Interviewer: Which surface of the target does the binder cover?

Designer: A stretch of helices, a neighbouring strand and nearby loops on an EthD domain-containing protein from Aspergillus mulundensis. The structures and outcomes we discuss are all computed predictions, plausible but unconfirmed by measurement.

Interviewer: The target sequence is: MVVTLLIIMHRKPSLSPAEFRQEYEAHIELIKHLTGELFPLSHRRTYIARTSSAPTPAAPVPVPVPVPSAPASTPTPTTSKSPTSPHPTTSTSPTTTETAPEPPACISLHPPSTASSLFGFDVISEATFGDDGEYERFIARMGEPAVRAQVAANITRFAEAAAVSLGVVGDVIETRRECDWGWDVGG

The starting design, a 67-residue minibinder, is: MRTEIQLGENETAIIEYDKDSEILTVRFELDGNSAEFQYFLNSKYKHQMGFPIDFSRDLFLAELENQ

Structure prediction before any mutation:
């Protein structure tokens, strides 16, 4: 029974999508070298389509902001009522939500943005094995300290380390459109 | 399941597997630095959680070395 491992990665912000693709493709060759015969039957990379804009190098240009203008508009005075509601018992839980202090040692292992979209990743990969035994032998090889250290070190050069996701795929179900032209036209 | 492990003088790991979501969460702390990793680990392969844990530690340490 085929086993498919799903791998999701995010590029480091300092790399363009093209640079990330080049590094990740080279990374697959490293994995193939390190695992030899245990390399998956197939390893498929699907890159999210991104604009071709390369990231600007870290040489910021100080740009003076335009002068803010405070137009003295004469707003219509709003009629407002003093709040008159007495506040009876505050029913708010006295235990405020813990304000989690962000650890000050954020070392870029975690994606910095909370505005990540559902498609914040840059690549999704599928590694397919012929059976559970092939998958387990591959994982055992990848877990050898020397192999694991090389793989991890290489990943941190081009990907956000804390945003690497792994998962085994369950059922794969596909629906295809029938080919209307190949048979119907006079096959 | 939740386990806290002292890995060294100033290094700890907190490992949690939630059987309902099948998410393995691994958090490392070292000298005021921290990182958290999450994996979908199907319960069929739960016996292999050692790999994502060790891999995550190598990722954490490699990223710190690049500081």
């Amino acid at each position: 029974m085929v086993v498919t491992l799903l791998i999701i990665m995010h590029r480091k912000p300092s790399l363009s999508p093209a640079e990330f693709r080049q590094e990740y493709e080279a990374h697959i060759e490293l994995i193939k070298h390190l695992t030899g015969e245990l390399f998956p039957l197939s390893h498929r990379r699907t890159y999210i389509a991104r604009t071709s804009s390369a990231p600007t190098p870290a040489a910021p240009v100080p740009v003076p902001v335009p002068v803010p203008s405070a137009p003295a508009s004469t707003p219509t005075p709003t009629t407002s009522k003093s709040p008159t509601s007495p506040h009876p018992t505050t029913s708010t839980s006295p235990t405020t939500t813990e304000t989690a202090p962000e650890p000050p040692a954020c070392i870029s292992l975690h994606p910095p943005s909370t505005a990540s979209s559902l498609f914040g990743f840059d690549v999704i990969s599928e590694a397919t094995f012929g059976d559970d035994g092939e998958y387990e032998r591959f994982i055992a090889r990848m877990g050898e300290p020397a192999v694991r250290a090389q793989v991890a070190a290489n990943i941190t050069r081009f990907a956000e380390a804390a945003a690497v996701s792994l998962g085994v795929v369950g059922d794969v179900i596909e629906t295809r459109r029938e080919c209307d032209w190949g048979w119907d036209v006079g096959g | 399941m939740r386990t806290e492990i002292q890995l060294g003088e100033n290094e700890t790991a907190i490992i949690e597997y939630d059987k309902d979501s099948e998410i393995l969460t691994v958090r490392f702390e070292l000298d005021g630095n921290s990182a958290e990793f999450q994996y979908f680990l199907n319960s069929k392969y739960k016996h292999q959680m050692g790999f994502p844990i060790d891999f995550s530690r190598d990722l954490f340490l490699a990223e710190l070395e690049n500081q």

Each variant is built on and compared with the incumbent, the best design so far. What does Leu59→Phe do? This leucine in the binder's helix touches target Ala152, Ile155 and Ala161.

Designer: The modelled interaction gets much weaker. The ring reaches target Thr156 and Val164 but leaves Ala152, and binder Phe55 and Phe37 lose their contacts with target Ile155 and Ala162. A rigid ring probably fits badly here and displaces its neighbours.

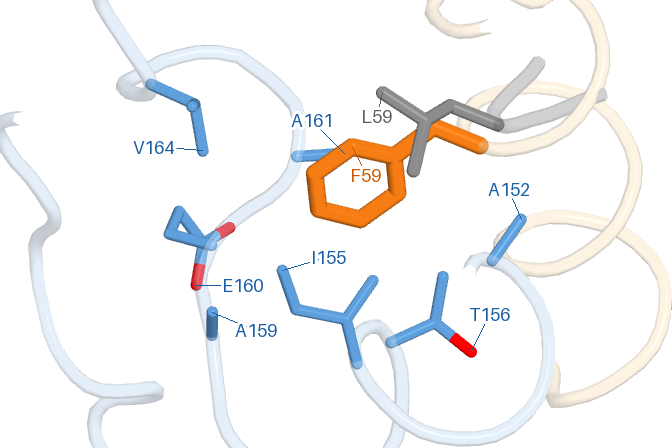
Leu59→Phe near target Ala152, Ile155 and Ala161, with the old side chain gray, the new one orange and target residues blue. Here and below, any dashes link polar atoms that lie close in one sampled model; the text follows the consensus of the predictions, so the two can differ.

Interviewer: And Ala35→Met, on the binder's fourth strand, where alanine makes no lasting contact?

Designer: It is a better predicted binder and becomes the incumbent. Methionine reaches target Ala162, so its longer, flexible side chain likely covers nonpolar surface that alanine leaves open.

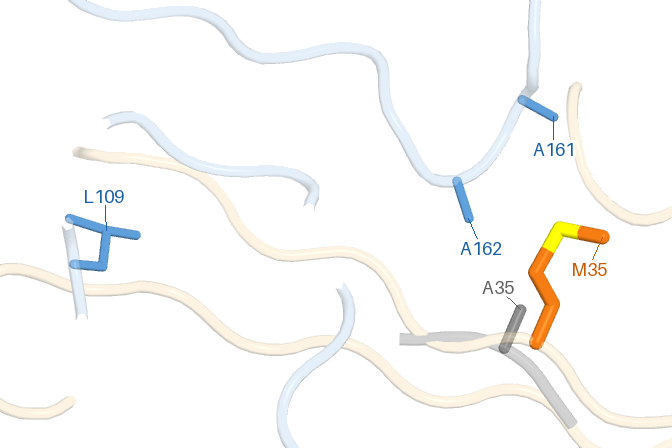
Ala35→Met beside target Leu109, Ala161 and Ala162.

Interviewer: What about Gln48→His? This loop glutamine only grazes target Tyr135, Glu136 and Ile139.

Designer: Predicted binding hardly changes, so glutamine stays. Histidine hydrogen-bonds to target Glu136, but that may barely repay the cost of shedding water.

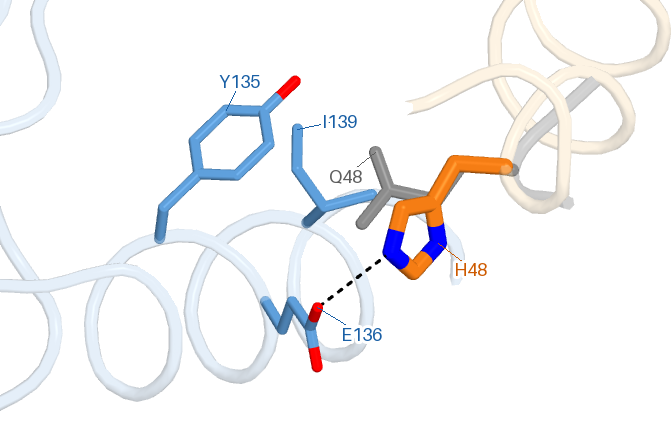
Gln48→His with target Tyr135, Glu136 and Ile139.

Interviewer: Tyr39, on the fourth strand, lies against target Leu166. How does Tyr39→His fare?

Designer: By the model, it is more likely to bind, and it is carried forward. Histidine keeps that contact and hydrogen-bonds to the backbone of target Leu166, while binder Gln38 gains a backbone hydrogen bond with target Ser165. The compact polar ring seems to help the two strands pair.

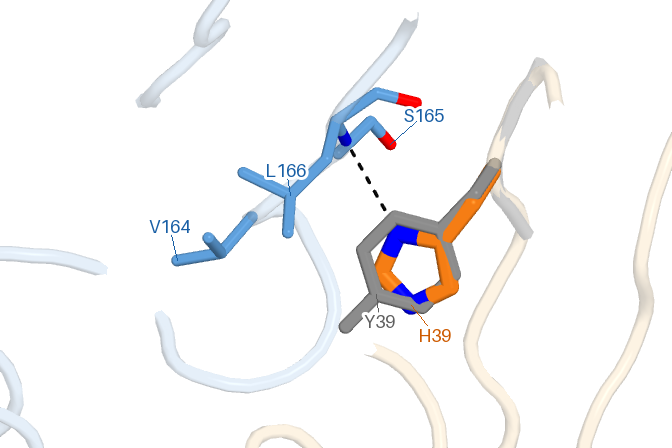
Tyr39→His along target Val164, Ser165 and Leu166, with the old binder overlaid on the new pose.

Interviewer: Take Glu36→Val + Glu63→Asp. Glu36 touches target Leu109, while Glu63 meets target Ala161 and forms a salt bridge with target Lys12.

Designer: The modelled interaction stays about level, and the incumbent stands. Valine only brushes target Ala162; the shorter aspartate keeps Ala161 but loses the bridge, which therefore appears dispensable.

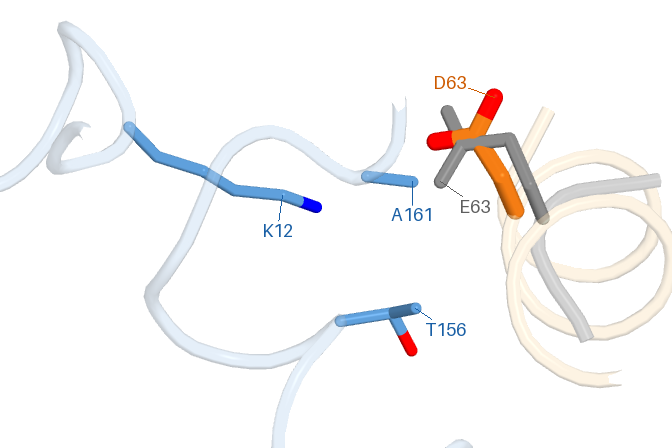
Glu63→Asp near target Lys12, Thr156 and Ala161.

Interviewer: And Glu63→Tyr + Asn66→Gln, replacing that same glutamate and an asparagine hydrogen-bonded to target Thr156?

Designer: This is neither a better nor a poorer predicted binder, and is set aside. Tyrosine makes little contact, while glutamine hydrogen-bonds to target Lys12 as well as Thr156. Gains and losses may cancel, or this end of the helix may simply be tolerant.

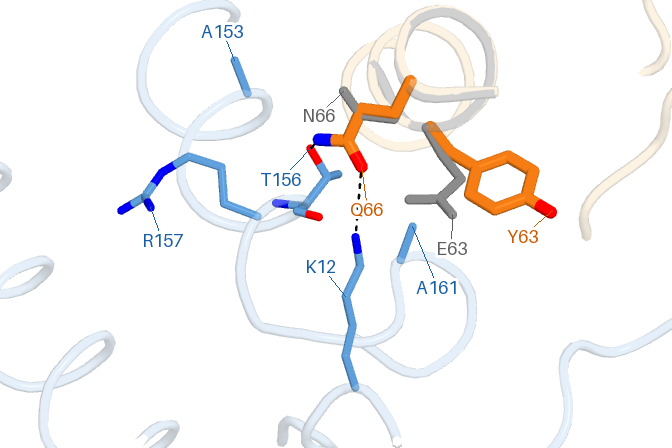
Glu63→Tyr + Asn66→Gln around target Lys12, Thr156 and Ala161, with the old binder overlaid on the new pose.

Interviewer: Phe55, in the helix, sits among target Arg148, Val151, Ala152, Ile155 and Leu166. What happens with Phe55→Glu?

Designer: The model finds it far less likely to bind and cannot place it reliably, so I can't describe new contacts. Burying a charge in this mostly nonpolar patch is presumably costly, even beside an arginine.

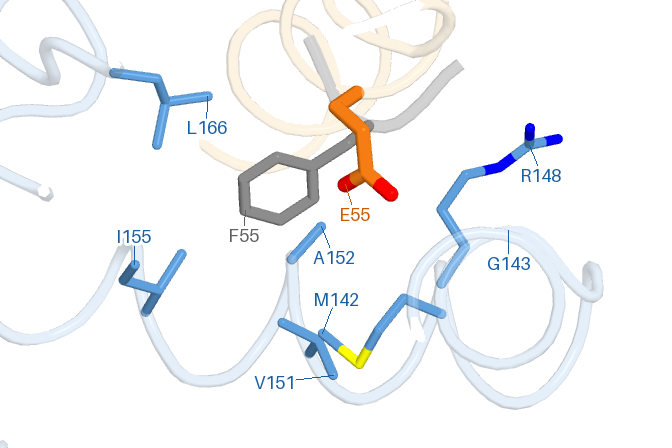
Phe55→Glu with target Arg148, Val151, Ala152, Ile155 and Leu166.

Interviewer: What of Phe37→Ser + Gln38→Met? The phenylalanine covers target Ala161 and Ala162, and the glutamine has that bond to target Ser165.

Designer: A much poorer predicted binder results. Serine makes no stable contact, methionine loses the hydrogen bond, and binder Glu63 ends up near the like-charged target Glu160. Losing nonpolar cover and loosening the strand could both matter; this variant cannot separate them.

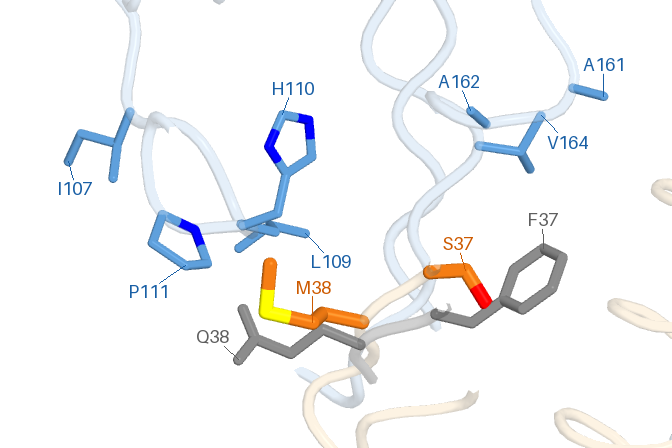
Phe37→Ser + Gln38→Met near target Leu109, Ala161, Ala162 and Val164.

Interviewer: How about Lys44→Leu + Glu65→Ser? The loop lysine forms a salt bridge with target Asp132, and Glu65 has no regular partner.

Designer: The modelled interaction gets weaker. Neither new residue engages the target, and binder Tyr45 also loses its hydrogen bond to Asp132. The lysine may help anchor this loop, though its substitution isn't tested alone.

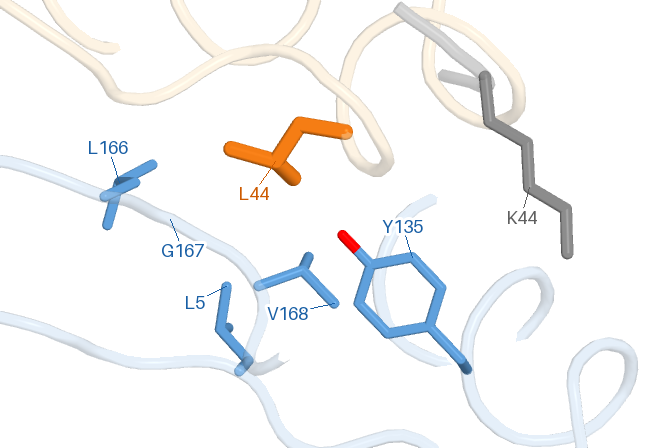
Lys44→Leu with target Tyr135, Leu166 and Val168, the old binder overlaid on the new pose.

Interviewer: His39 touches target Leu166 and bonds to its backbone. What does His39→Arg do?

Designer: Binding becomes far less likely, by the model. Arginine bonds to the backbone of target Val164 instead, leaving Leu166, and the link from binder Gln38 to target Ser165 disappears. Tyrosine and histidine both rest against Leu166, which a long, charged side chain seems unable to do.

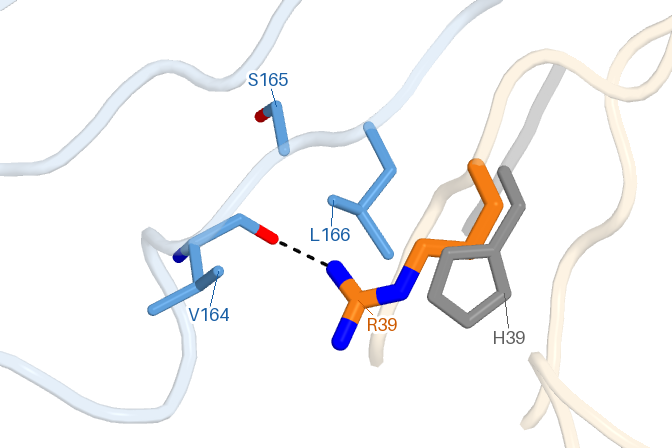
His39→Arg beside target Val164, Ser165 and Leu166.

Interviewer: And Phe55→Met, replacing the ring in that patch between target Arg148 and Leu166?

Designer: Predicted binding is much the same, and phenylalanine stays. Methionine keeps only target Arg148 and Val151. Given the glutamate result, nonpolar character probably matters more here than an aromatic ring.

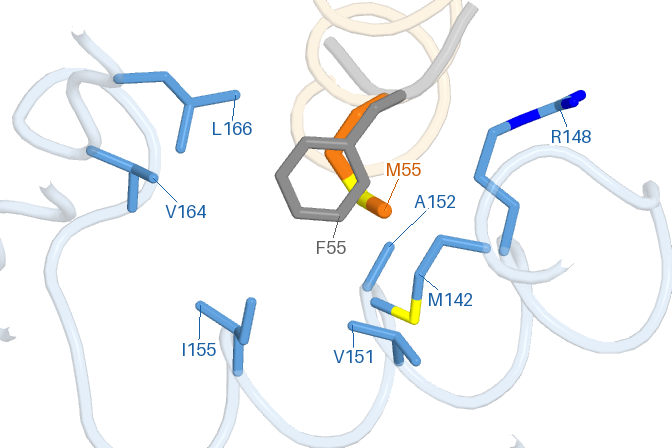
Phe55→Met among target Arg148, Val151, Ile155 and Leu166.

Interviewer: Consider Leu59→Ser + Glu65→Gln. The leucine now contacts target Ala152, Ile155 and Val164, and Glu65 still has no partner.

Designer: The modelled interaction weakens sharply. Serine only skims the surface, glutamine remains unengaged, and the binder shifts. An emptied hydrophobic site is the likeliest cause, although both substitutions are present.

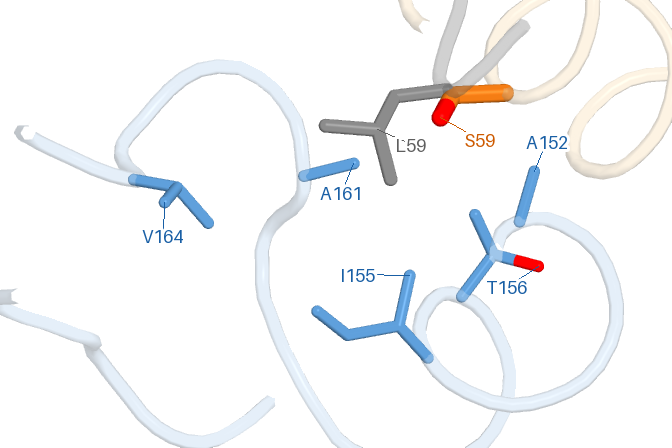
Leu59→Ser with target Ala152, Ile155 and Val164.

Interviewer: What about Phe55→Met + Glu63→Asp, changing both the ring in the nonpolar patch and the partner of target Lys12?

Designer: It is about as likely to bind as the incumbent, by the model, and isn't kept. Methionine again touches target Arg148 and Val151, and aspartate only target Ala161. The Lys12 bridge again looks optional.

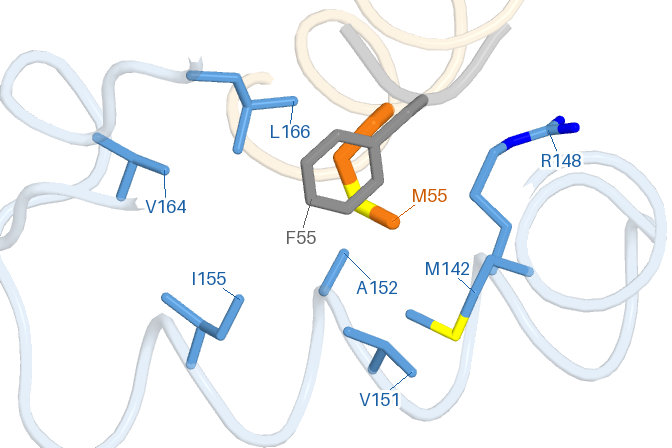
Phe55→Met near target Arg148, Val151, Ala152 and Ile155.

Interviewer: How does Phe40→Asn + Pro52→Tyr fare? Phe40 pairs its backbone with target Leu166 and Val168 and touches target Gly167, while Pro52 hardly reaches Leu166.

Designer: The modelled interaction gets stronger, making this the incumbent. Asparagine retains only the backbone pairing with Leu166, and tyrosine now lies against that leucine. The binder shifts, bringing its His39, His47 and Gln48 into new contacts with target Ser165, Glu136 and Tyr135, respectively. Added nonpolar contact and better seating may both help, but neither substitution can take sole credit.

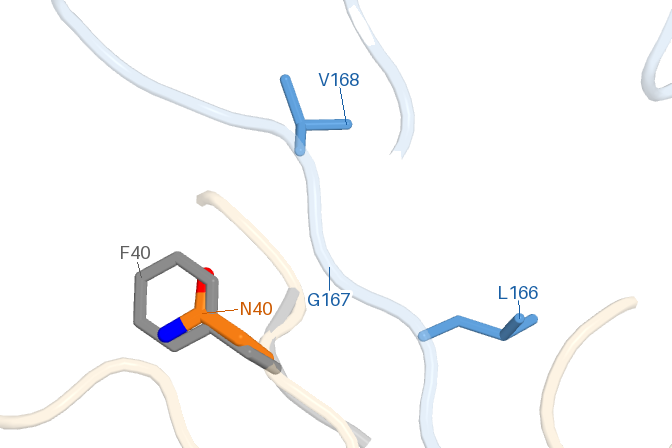
Phe40→Asn along target Leu166, Gly167 and Val168.

Interviewer: And Phe51→Tyr + Leu59→Phe? Phe51 rests on target Ile139, Met142 and Gly143, and Leu59 on target Ala152, Ile155 and Val164.

Designer: This variant is a far poorer predicted binder. Tyrosine keeps the same neighbours and Phe59 gains some, but binder Phe55 loses target Ile155 and Leu166. That echoes Leu59→Phe alone, so crowding at position 59 is the main suspect.

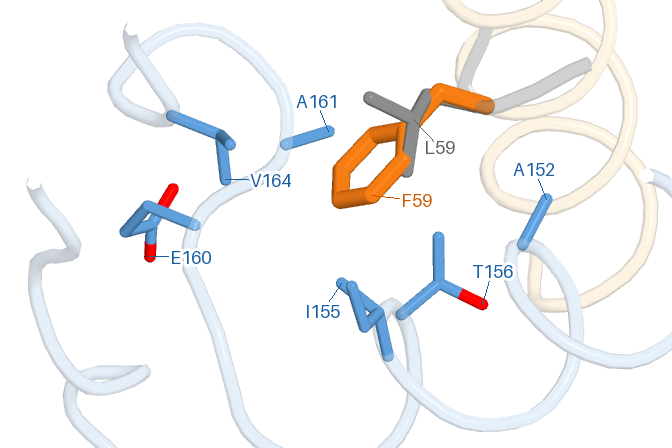
Leu59→Phe among target Ala152, Ile155, Thr156, Ala161 and Val164.

Interviewer: What happens with Phe51→Trp + Asp58→Glu, changing the ring over target Ile139 and a salt bridge to target Arg148?

Designer: The model sees little difference in binding, so the incumbent remains. Tryptophan hydrogen-bonds to the backbone of target Ile139 and reaches target Leu166, and glutamate preserves the bridge. Binder Phe55 trades target Arg148 and Ala152 for Val164, perhaps offsetting any gain.

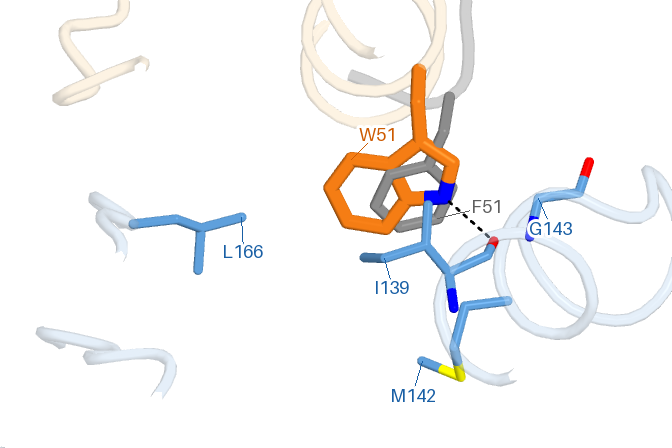
Phe51→Trp with target Ile139, Met142, Gly143 and Leu166.

Interviewer: Take Asp58→Ser + Leu59→Trp, at that Arg148 bridge and the leucine's site by target Ile155.

Designer: By the model, this one is less likely to bind. Serine replaces the bridge with a hydrogen bond. Tryptophan spreads toward target Thr156 and Ala159, while binder Met35 and Phe37 lose target Ala162, and binder Gln38 its backbone bond. The bulky ring may pry the strand away, though the lost charge could contribute.

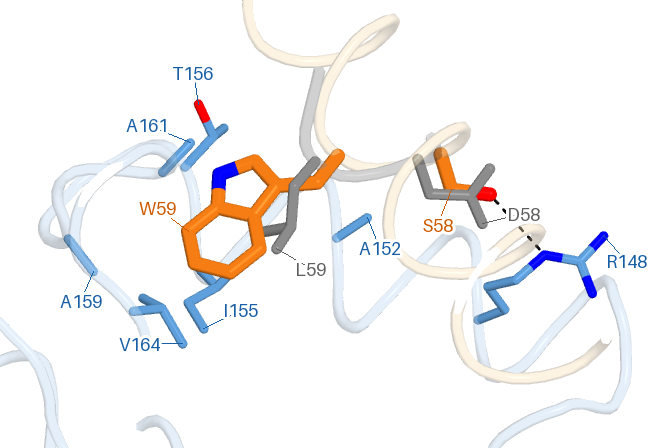
Asp58→Ser + Leu59→Trp near target Arg148, Ile155, Thr156 and Ala159.

Interviewer: And Asn33→Gln, where the asparagine just brushes target Ile107?

Designer: The modelled interaction is essentially unchanged, and asparagine stays. Glutamine finds no lasting contact, suggesting this position is peripheral.

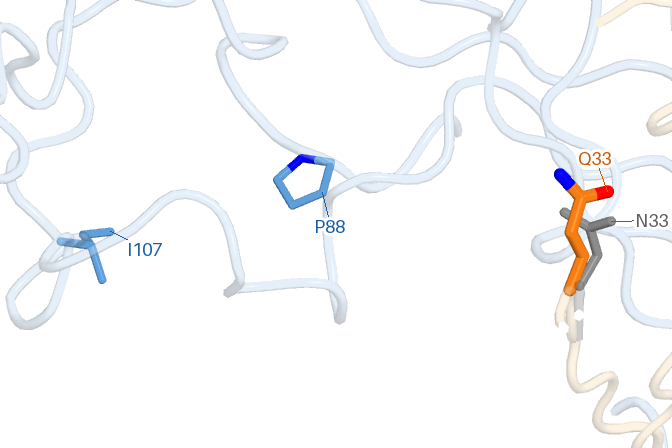
Asn33→Gln near target Pro88 and Ile107.

Interviewer: Which design is best overall?

Designer: The one carrying Ala35→Met + Tyr39→His + Phe40→Asn + Pro52→Tyr. It is a far better predicted binder than the start, with a confidently modelled interface.

Its sequence is: MRTEIQLGENETAIIEYDKDSEILTVRFELDGNSMEFQHNLNSKYKHQMGFYIDFSRDLFLAELENQ

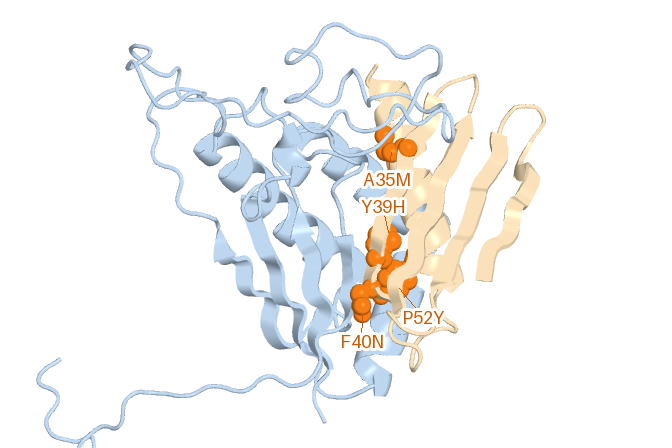
The final complex, with the target pale blue, the binder pale orange and side chains that differ from the start as orange spheres.

Interviewer: So what does this target want from a binder?

Designer: The predictions favor a nonpolar helix face beside a well-paired strand. On the binder's helix, that means leucine at 59 against target Ala152, Ile155 and Val164, phenylalanine or methionine at 55, and an aromatic ring at 51 over target Ile139 and Met142.

On the binder's strand, they favor Met35 and Phe37 covering target Ala161 and Ala162, and Gln38, His39 and Asn40 bonding along target Ser165 and Leu166. Asn40's support comes only in combination with Tyr52, which also covers Leu166.

Around that core, the best design keeps binder Lys44 and Tyr45 on target Asp132, and binder Asp54 and Asp58 on target Arg148, while binder positions 33, 48 and 63 look tolerant. The predictions argue against glutamate at 55, arginine at 39, and rings or serine at 59, and caution against stripping Phe37 or Lys44. Extra contacts appear to be worth little when they unseat their neighbours.